# Fitting a nanobody to a Paenibacillus immunity protein

The surface covered by this nanobody consisted mostly of beta strands, with a few adjoining loop residues. It offered a patch of aromatic and small hydrophobic side chains alongside a run of acidic ones. The target was an immunity 53 family protein from Paenibacillus, possibly a single domain of it.

Target sequence: MLSLQNNVSKKEVDTLDTLKWLQTWYEQNCNGDWEHSNGVKIETVDNPGWYVEINLVETKLEYKCFDLKEIEKDEQNWYYCKVEDGVFHGAGGAGNLEEILICFKQWATEE

Starting nanobody: QVQLQESGGGLVQPGGSLRLSCAASGTTYGLDRAGWYRQAPGKERELVASIFLDLMTDYAESVEGRFTISRDNVKNTLYLQMNSLKPEDTAMYYCRDRRSFSWGQGTQVTVSS

In silico complex, binder last:
Amino acid sequence: MLSLQNNVSKKEVDTLDTLKWLQTWYEQNCNGDWEHSNGVKIETVDNPGWYVEINLVETKLEYKCFDLKEIEKDEQNWYYCKVEDGVFHGAGGAGNLEEILICFKQWATEE
Amino acid sequence: QVQLQESGGGLVQPGGSLRLSCAASGTTYGLDRAGWYRQAPGKERELVASIFLDLMTDYAESVEGRFTISRDNVKNTLYLQMNSLKPEDTAMYYCRDRRSFSWGQGTQVTVSS
Repeated sequence: MLSLQNNVSKKEVDTLDTLKWLQTWYEQNCNGDWEHSNGVKIETVDNPGWYVEINLVETKLEYKCFDLKEIEKDEQNWYYCKVEDGVFHGAGGAGNLEEILICFKQWATEE
Repeated sequence: QVQLQESGGGLVQPGGSLRLSCAASGTTYGLDRAGWYRQAPGKERELVASIFLDLMTDYAESVEGRFTISRDNVKNTLYLQMNSLKPEDTAMYYCRDRRSFSWGQGTQVTVSS
């Protein structure tokens, strides 16, 4: 489908694309077994902010190198992403869930 | 206004240990998003260890397995336990509150035989 709106910002398109991409990524890893012990966890934390865990064990990403990403714009606008022991970890300010998920997608899809 | 006071630096032999402390005042959140940085002569300041609540810690590759960051929310204090110290760990060590971007004054660590 052509763009739904000619004036839709790149950020708005990237956000929609990221959520659909994450759903597809999860679905592609579901095989009748993996999803019983693995998955995506997104929760709010008392900072305030967001915390994200995505299990990578037995996925194509399990051993993929991740360079620690730390963005600190101000007290409200920050996020951190890392991979450790087969888990992607993301943390961010209350308005930064989107950046965490984009970070995961970008890493997961780059060569 | 957040104020940070480091202590615990000093002169130590290779293989030795030190524990750095950073006491915070002017905050109610207790250094819940904070880190330790270091700067050796002629080098840029670098992140050594960071902590976010009880959820994430991270370490520079050069110190992983030797240093441990922790916090005591009751005492409003951030710690860096440094074990198996090497001459290349010689630097001024700074505490940083990553919420307010405040820095401490630094404490010198010197590892020399």

All structures and changes in binding came from computation, not measurement. Numbering runs sequentially along each chain, without an antibody scheme.

Of the nanobody's three binding loops, CDR1 initially met target N47, W78 and Y80, CDR2 covered much of the hydrophobic patch, and CDR3 faced the acidic run from E70 to E75. Each step made substitutions in the baseline, the best binder so far.

## 1. Positions 98 and 101

CDR3 changed from R to N at position 98 and F to M at position 101. R98 had formed salt bridges with target E70 and E72, while F101 lay against E72 and D74. The model suggested that the pair lowered affinity. No reliable pose emerged, leaving the cause unclear.

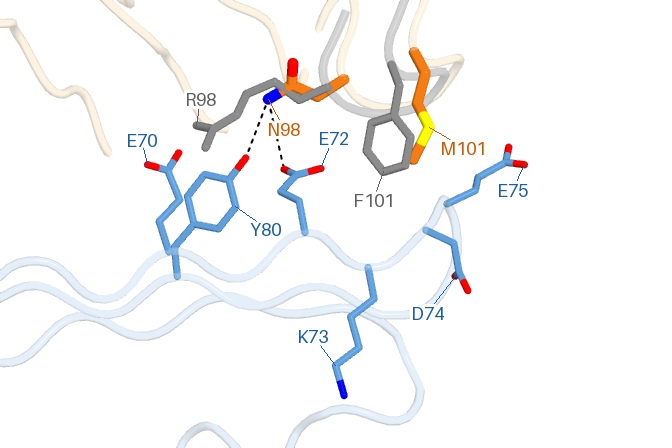
R to N at 98 and F to M at 101, with old side chains gray, new ones orange, and target residues, including E70, E72 and D74, blue. These views use one predicted model apiece and draw its polar contacts as dashes; only those that persist from model to model count as bonds in the text.

## 2. Positions 53 and 98

Next came L to D at position 53, which had touched target V45, and R to Y at position 98, opposite the glutamates. This presumably made the binder far inferior to the baseline. Its placement was uncertain, but adding net negative charge near an acidic surface may have hurt.

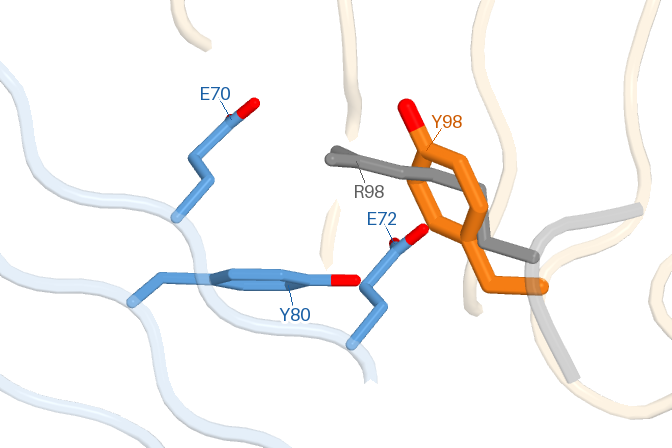
R to Y at 98, overlaid on the earlier pose beside target E70, E72 and Y80.

## 3. Positions 55 and 98

L to S at position 55, which had rested on target V45 and Y51, accompanied R to Y at position 98. Carrying both, the binder was predicted to attach far less firmly. There was no dependable structure, though serine would plausibly cover less hydrophobic surface than leucine.

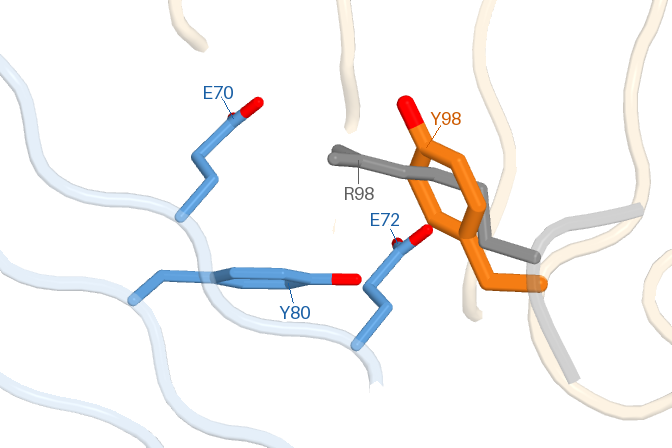
R to Y at 98, superimposed on the earlier pose near target E70, E72 and Y80.

## 4. Positions 50, 55 and 57

CDR2 took S to D at position 50, L to M at position 55 and T to L at position 57. S50 had grazed target E70, L55 had met V45 and Y51, and T57's backbone had hydrogen-bonded to K82. Modelled affinity fell. The pose was unresolved, but D50 may have repelled target E70.

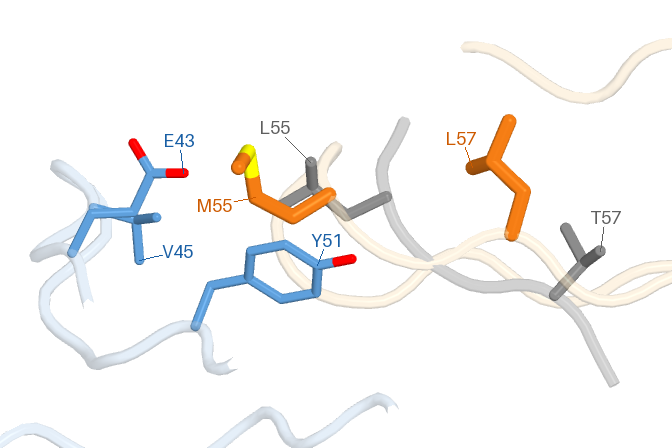
L to M at 55 and T to L at 57, with target E43, V45 and Y51.

## 5. Positions 32, 58 and 101

This step combined D to N at position 32, D to Y at position 58 and F to N at position 101. The old residues had respectively hydrogen-bonded to target N47, touched L68, and leaned on E72 and D74. Predicted binding was far inferior to the baseline's. Without a trustworthy pose, no single cause stood out.

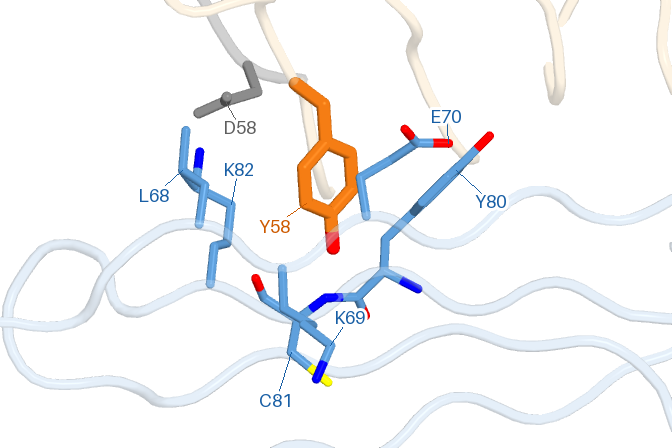
D to Y at 58, with target L68, E70, Y80 and K82.

## 6. Positions 52, 57 and 98

The substitutions were F to Y at position 52, T to Q at position 57 and R to H at position 98. F52 had nestled among target V45, N47, W78 and A91, with T57 holding K82 and R98 the glutamates. The binder was expected to attach less firmly.

Y52 now met target E70 and Y80, Q57 kept the backbone bond, and H98 hydrogen-bonded to E72. These contacts may have been a poor trade for the original ring packing and salt bridges.

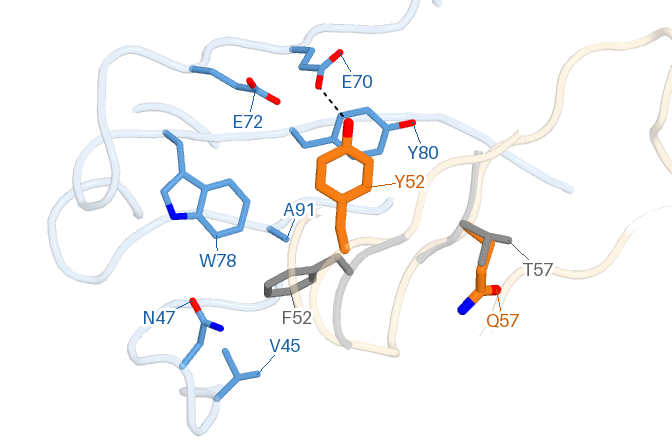
F to Y at 52 and T to Q at 57, with target N47, E70, W78 and Y80.

## 7. Positions 55, 98 and 101

L to I at position 55, beside target V45 and Y51, joined R to S at position 98 and F to M at position 101, both along the acidic run. The model suggested lower affinity. I55 retained only target Y51, while S98 and M101 merely brushed the surface, so thinner packing was a likely cause.

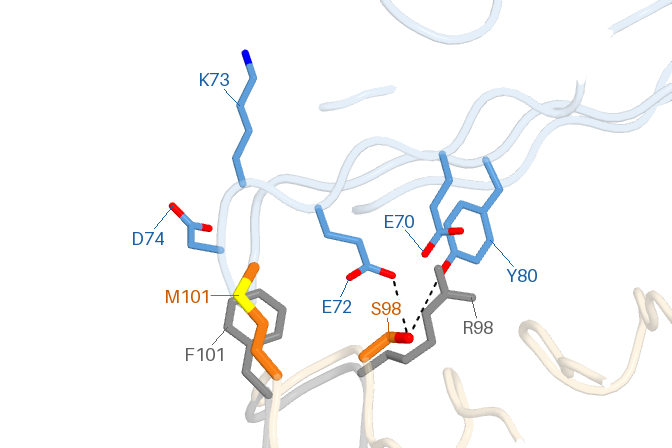
F to M at 101 and R to S at 98, with target E70, E72 and D74.

## 8. Positions 52, 58 and 101

The starting design next received F to Y at position 52, D to L at position 58 and F to M at position 101. F52 had occupied the patch around target W78, D58 had sat on L68 near negatively charged E70, and F101 had met E72 and D74. The result was presumably a superior binder, and it became the baseline.

L58 packed against target L68, E70, Y80 and K82. Y52 stayed on W78 and hydrogen-bonded to N47, while M101 made no lasting contact and binder R96 lost its salt bridge to E72. Replacing charge repulsion with packing at 58 probably helped, although that substitution was not tested alone.

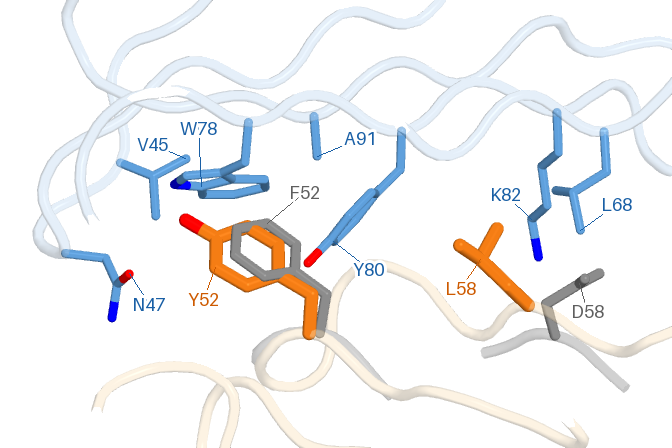
F to Y at 52 and D to L at 58, with target N47, L68, W78 and Y80.

## 9. Positions 32, 53 and 98

D to S at position 32 and L to P at position 53 altered two contacts with target N47, while R to L at position 98 replaced a partner of E70, E72 and Y80. The binder was predicted to hold far less firmly. No clear pose formed; proline may have distorted CDR2, and leucine could offer the glutamates no side-chain hydrogen bond.

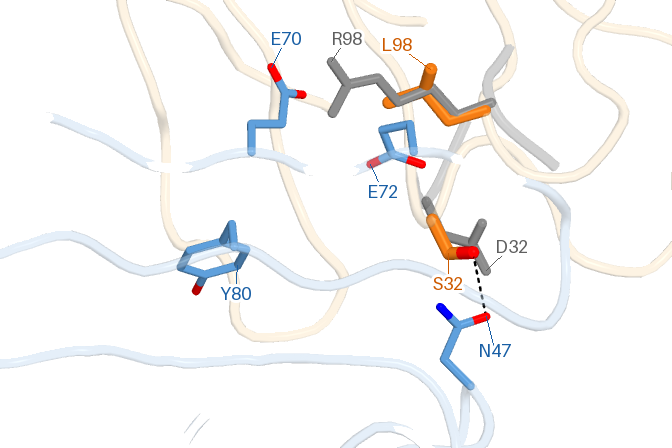
R to L at 98 and D to S at 32, with target N47, E70 and E72.

## 10. Positions 33 and 98

R to M at position 33 came with R to E at position 98. Both arginines had formed salt bridges with target E72, and R33 had also engaged W78, Y80 and the E75 backbone. Computed affinity dropped sharply. The geometry was uncertain, but losing two positive charges and adding a negative one likely brought repulsion.

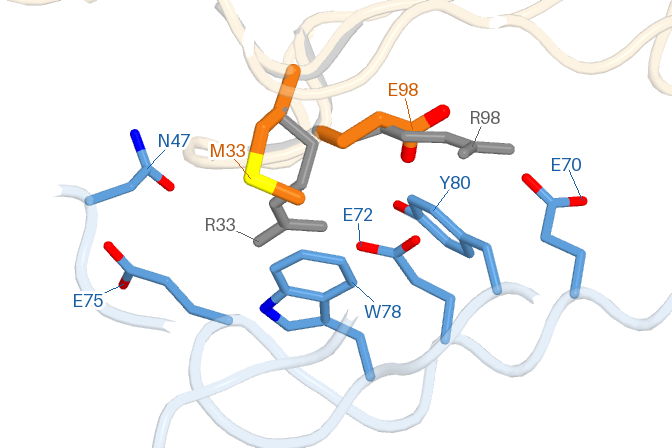
R to M at 33 and R to E at 98, overlaid on the earlier pose by target E70, E72 and W78.

## 11. Positions 55 and 59

L to F at position 55 enlarged a residue lying on target V45 and Y51, and Y to R at position 59 replaced one that skimmed L68. The pair presumably made a far poorer binder than the baseline. Phenylalanine may have been too bulky, though no reliable structure showed this.

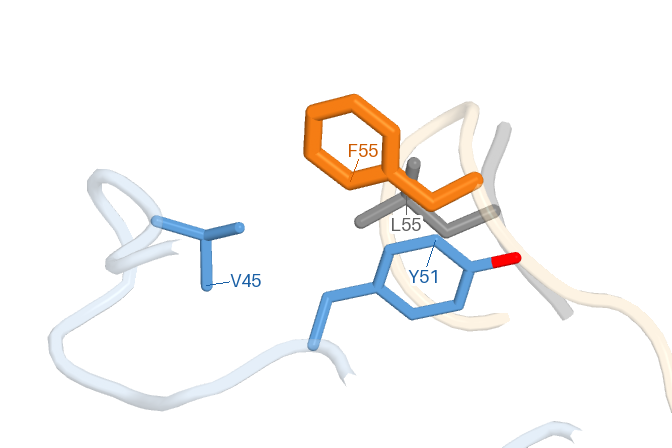
L to F at 55, with target V45 and Y51.

## 12. Positions 55 and 98

L to I at position 55 was paired with R to N at position 98. L55 had contacted target V45 and Y51, while R98 had bridged E70 and E72 and hydrogen-bonded to Y80. Carrying both, the binder was predicted to attach far more firmly, and it became the baseline.

I55 kept both hydrophobic partners, N98 hydrogen-bonded to target E72, and the binder's framework residue Y37 gained packing and a hydrogen bond with E70. The shorter residue at 98 may have let the framework engage E70. Both substitutions had appeared in losing combinations, in steps 1 and 7, so their value apparently depended on the surrounding residues.

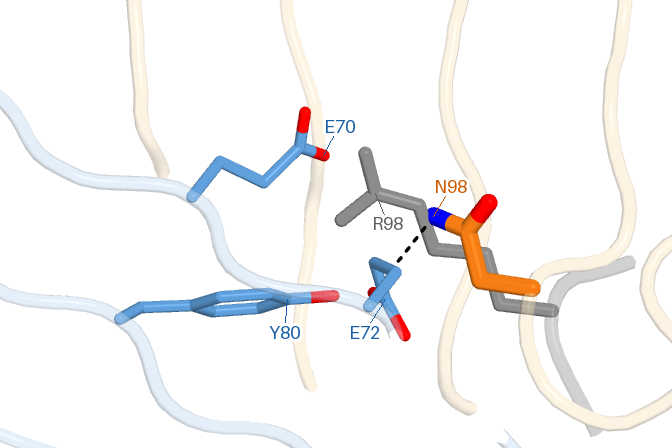
R to N at 98, with target E70, E72 and Y80.

## 13. Positions 33, 52 and 99

This step made R to W at position 33, Y to S at position 52 and R to Y at position 99. The arginines had paired with target E72 and E75 respectively, and Y52 had covered N47, W78 and A91. The model suggested much lower affinity. It gave no convincing pose, but lost salt bridges and ring packing were plausible causes.

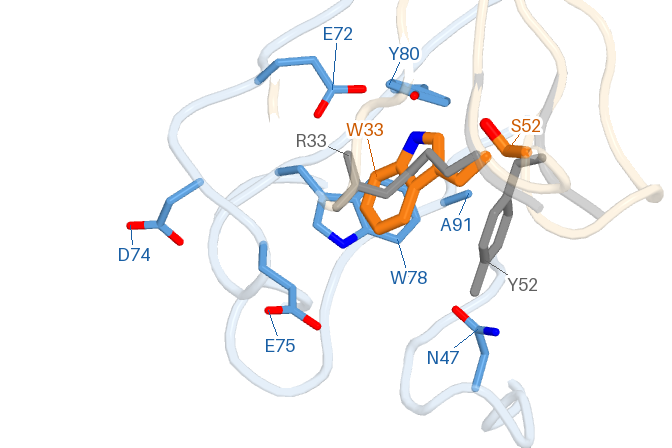
R to W at 33 and Y to S at 52, placed on the earlier pose near target E72, E75 and W78.

## 14. Positions 34, 52 and 54

A to S at position 34 and D to N at position 54 changed residues without stable target contacts, alongside Y to F at position 52, over target W78. Predicted binding was on par with the baseline, which was kept. S34 and N54 stayed uninvolved, while F52 covered target V45, N47, W78, Y80 and A91, suggesting that the hydroxyl was dispensable.

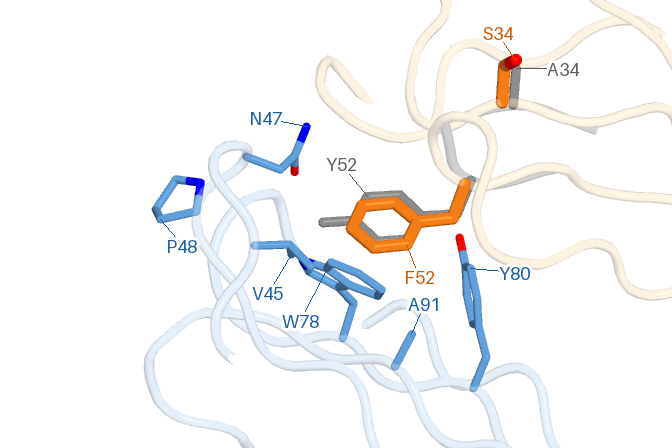
Y to F at 52 and A to S at 34, with target V45, N47 and W78.

## 15. Positions 58 and 96

L to G at position 58 removed a side chain resting on target E70, Y80 and K82, and R to Y at position 96 replaced one just reaching E72. The binder was expected to attach much less firmly. Its position was unresolved, though glycine probably left a gap in the interface.

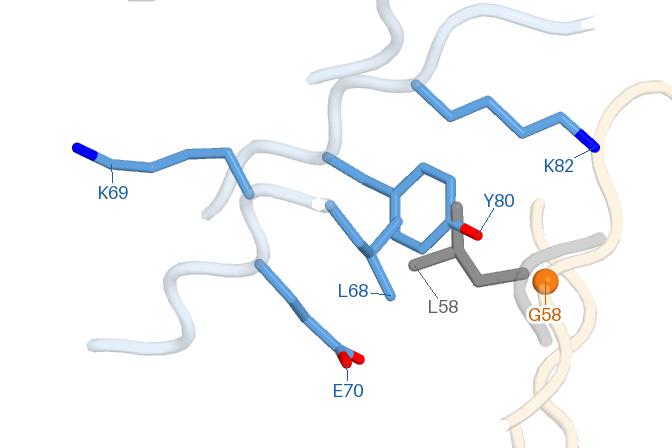
L to G at 58, with target E70, Y80 and K82.

## 16. Positions 29, 52 and 53

Y to S at position 29 joined Y to F at position 52 and L to K at position 53. Y29 had lacked a steady partner, while the other two had shared target N47. Modelled affinity stayed about where it was, and the baseline stood. F52 again covered the hydrophobic patch, and K53 grazed target D46 and N47. A new hydrogen bond from binder R99 to the N47 backbone perhaps offset the lost leucine packing.

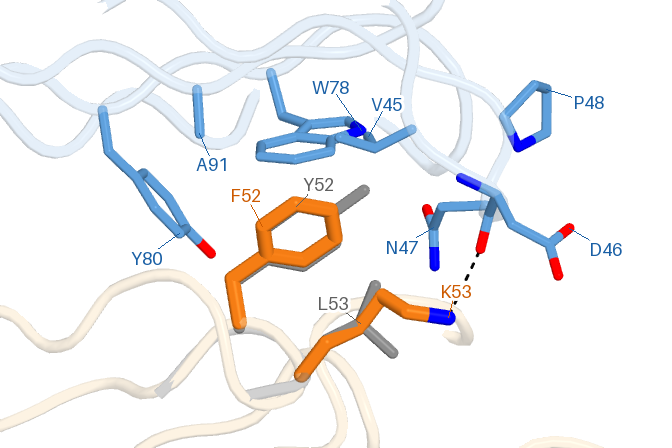
Y to F at 52 and L to K at 53, with target D46, N47 and W78.

## 17. Positions 33, 50 and 58

The substitutions were R to I at position 33, S to R at position 50 and L to D at position 58. R33 had linked target E72, E75, W78 and Y80, while S50 and L58 had both contacted E70. The result was presumably a far inferior binder.

R50 and D58 formed salt bridges with target E70 and K82, but I33 kept only the aromatic contacts. The pose shifted, and binder Y37 and L47 lost E70. The new charge pairs apparently could not replace that network.

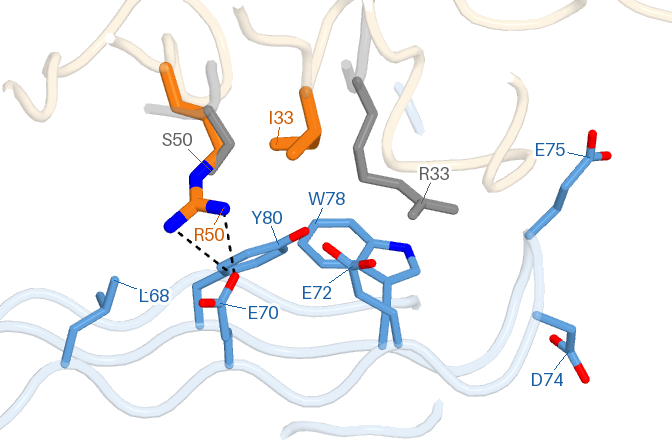
R to I at 33 and S to R at 50, with target E70, E72, W78 and Y80.

## 18. Positions 52, 56 and 96

Y to L at position 52 came with M to L at position 56 and R to F at position 96. Y52 had lain on target W78, M56 had spanned Y80, C81, K82, H89 and G90, and R96 had brushed E72. The binder was predicted to attach far less firmly. No pose was dependable, but leucine may have matched neither the ring's breadth nor methionine's reach.

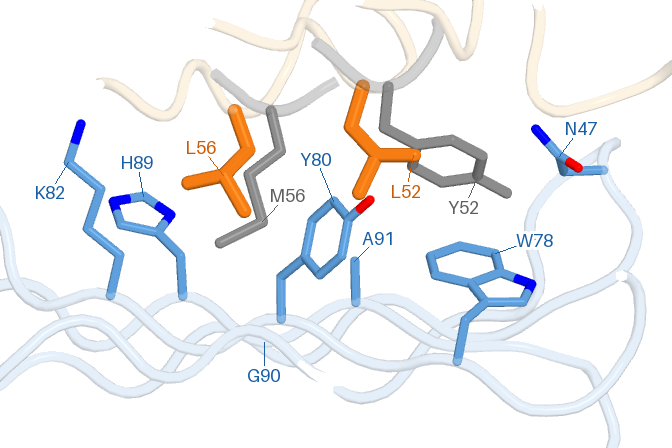
M to L at 56 and Y to L at 52, with target W78, Y80 and H89.

## 19. Positions 32 and 58

D to S at position 32 altered a hydrogen-bond partner of target N47, and L to I at position 58 reshaped the residue against E70, Y80 and K82. The model suggested lower affinity. S32 scarcely reached N47, I58 traded K82 for L68, and binder N98 lost its hydrogen bond to target E72. Several small losses probably added up.

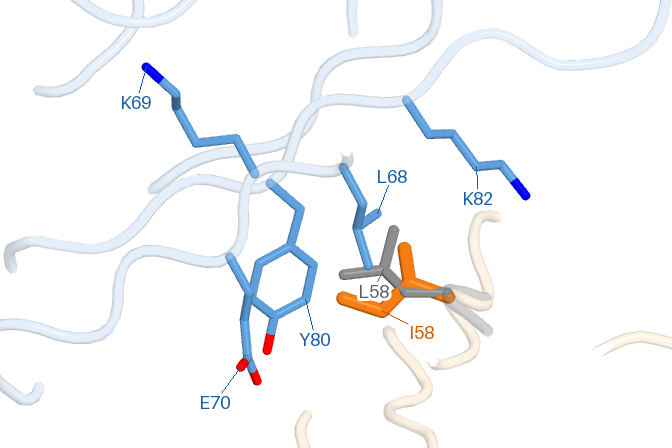
L to I at 58, with target L68, E70, Y80 and K82.

## What this target wants

The best design came from step 12, with predicted binding far better than at the start. It carried Y52, L58 and M101 from step 8, plus I55 and N98.

Final nanobody: QVQLQESGGGLVQPGGSLRLSCAASGTTYGLDRAGWYRQAPGKERELVASIYLDIMTLYAESVEGRFTISRDNVKNTLYLQMNSLKPEDTAMYYCRDNRSMSWGQGTQVTVSS

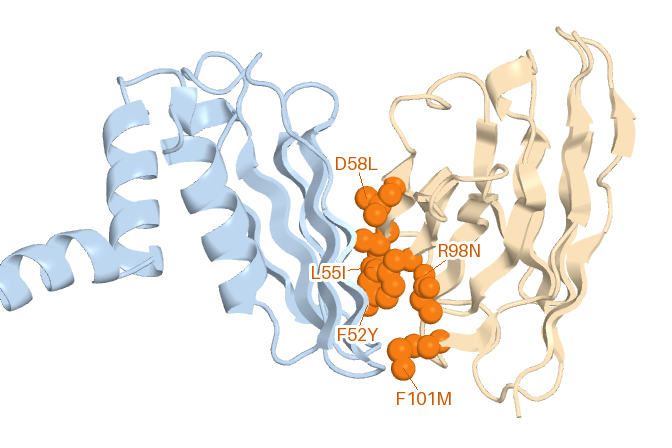
The final complex, with the target pale blue, the binder pale orange and side chains differing from the start as orange spheres.

The predictions favored a hydrophobic CDR2: tyrosine or phenylalanine at 52 over target W78, isoleucine at 55 against V45 and Y51, methionine at 56 reaching Y80 and H89, and leucine at 58 beside E70 and K82. The backbone at 57 also held target K82.

Around that core, they favored polar partners. Binder D32 bonded to target N47, R33 joined E72 to the aromatic patch, and R99 paired with E75. Neutral hydrogen bonds served the acidic run too, with binder Y37 and S50 meeting E70 and, in this setting, N98 meeting E72.

Because substitutions always came in groups, these preferences remain inferences. The predictions tolerated the changes tried at binder positions 29, 34 and 54. They went against combinations that put acids near the target's glutamates, removed R33, placed tyrosine or leucine at 98, or stripped away the ring at 52 or the side chain at 58.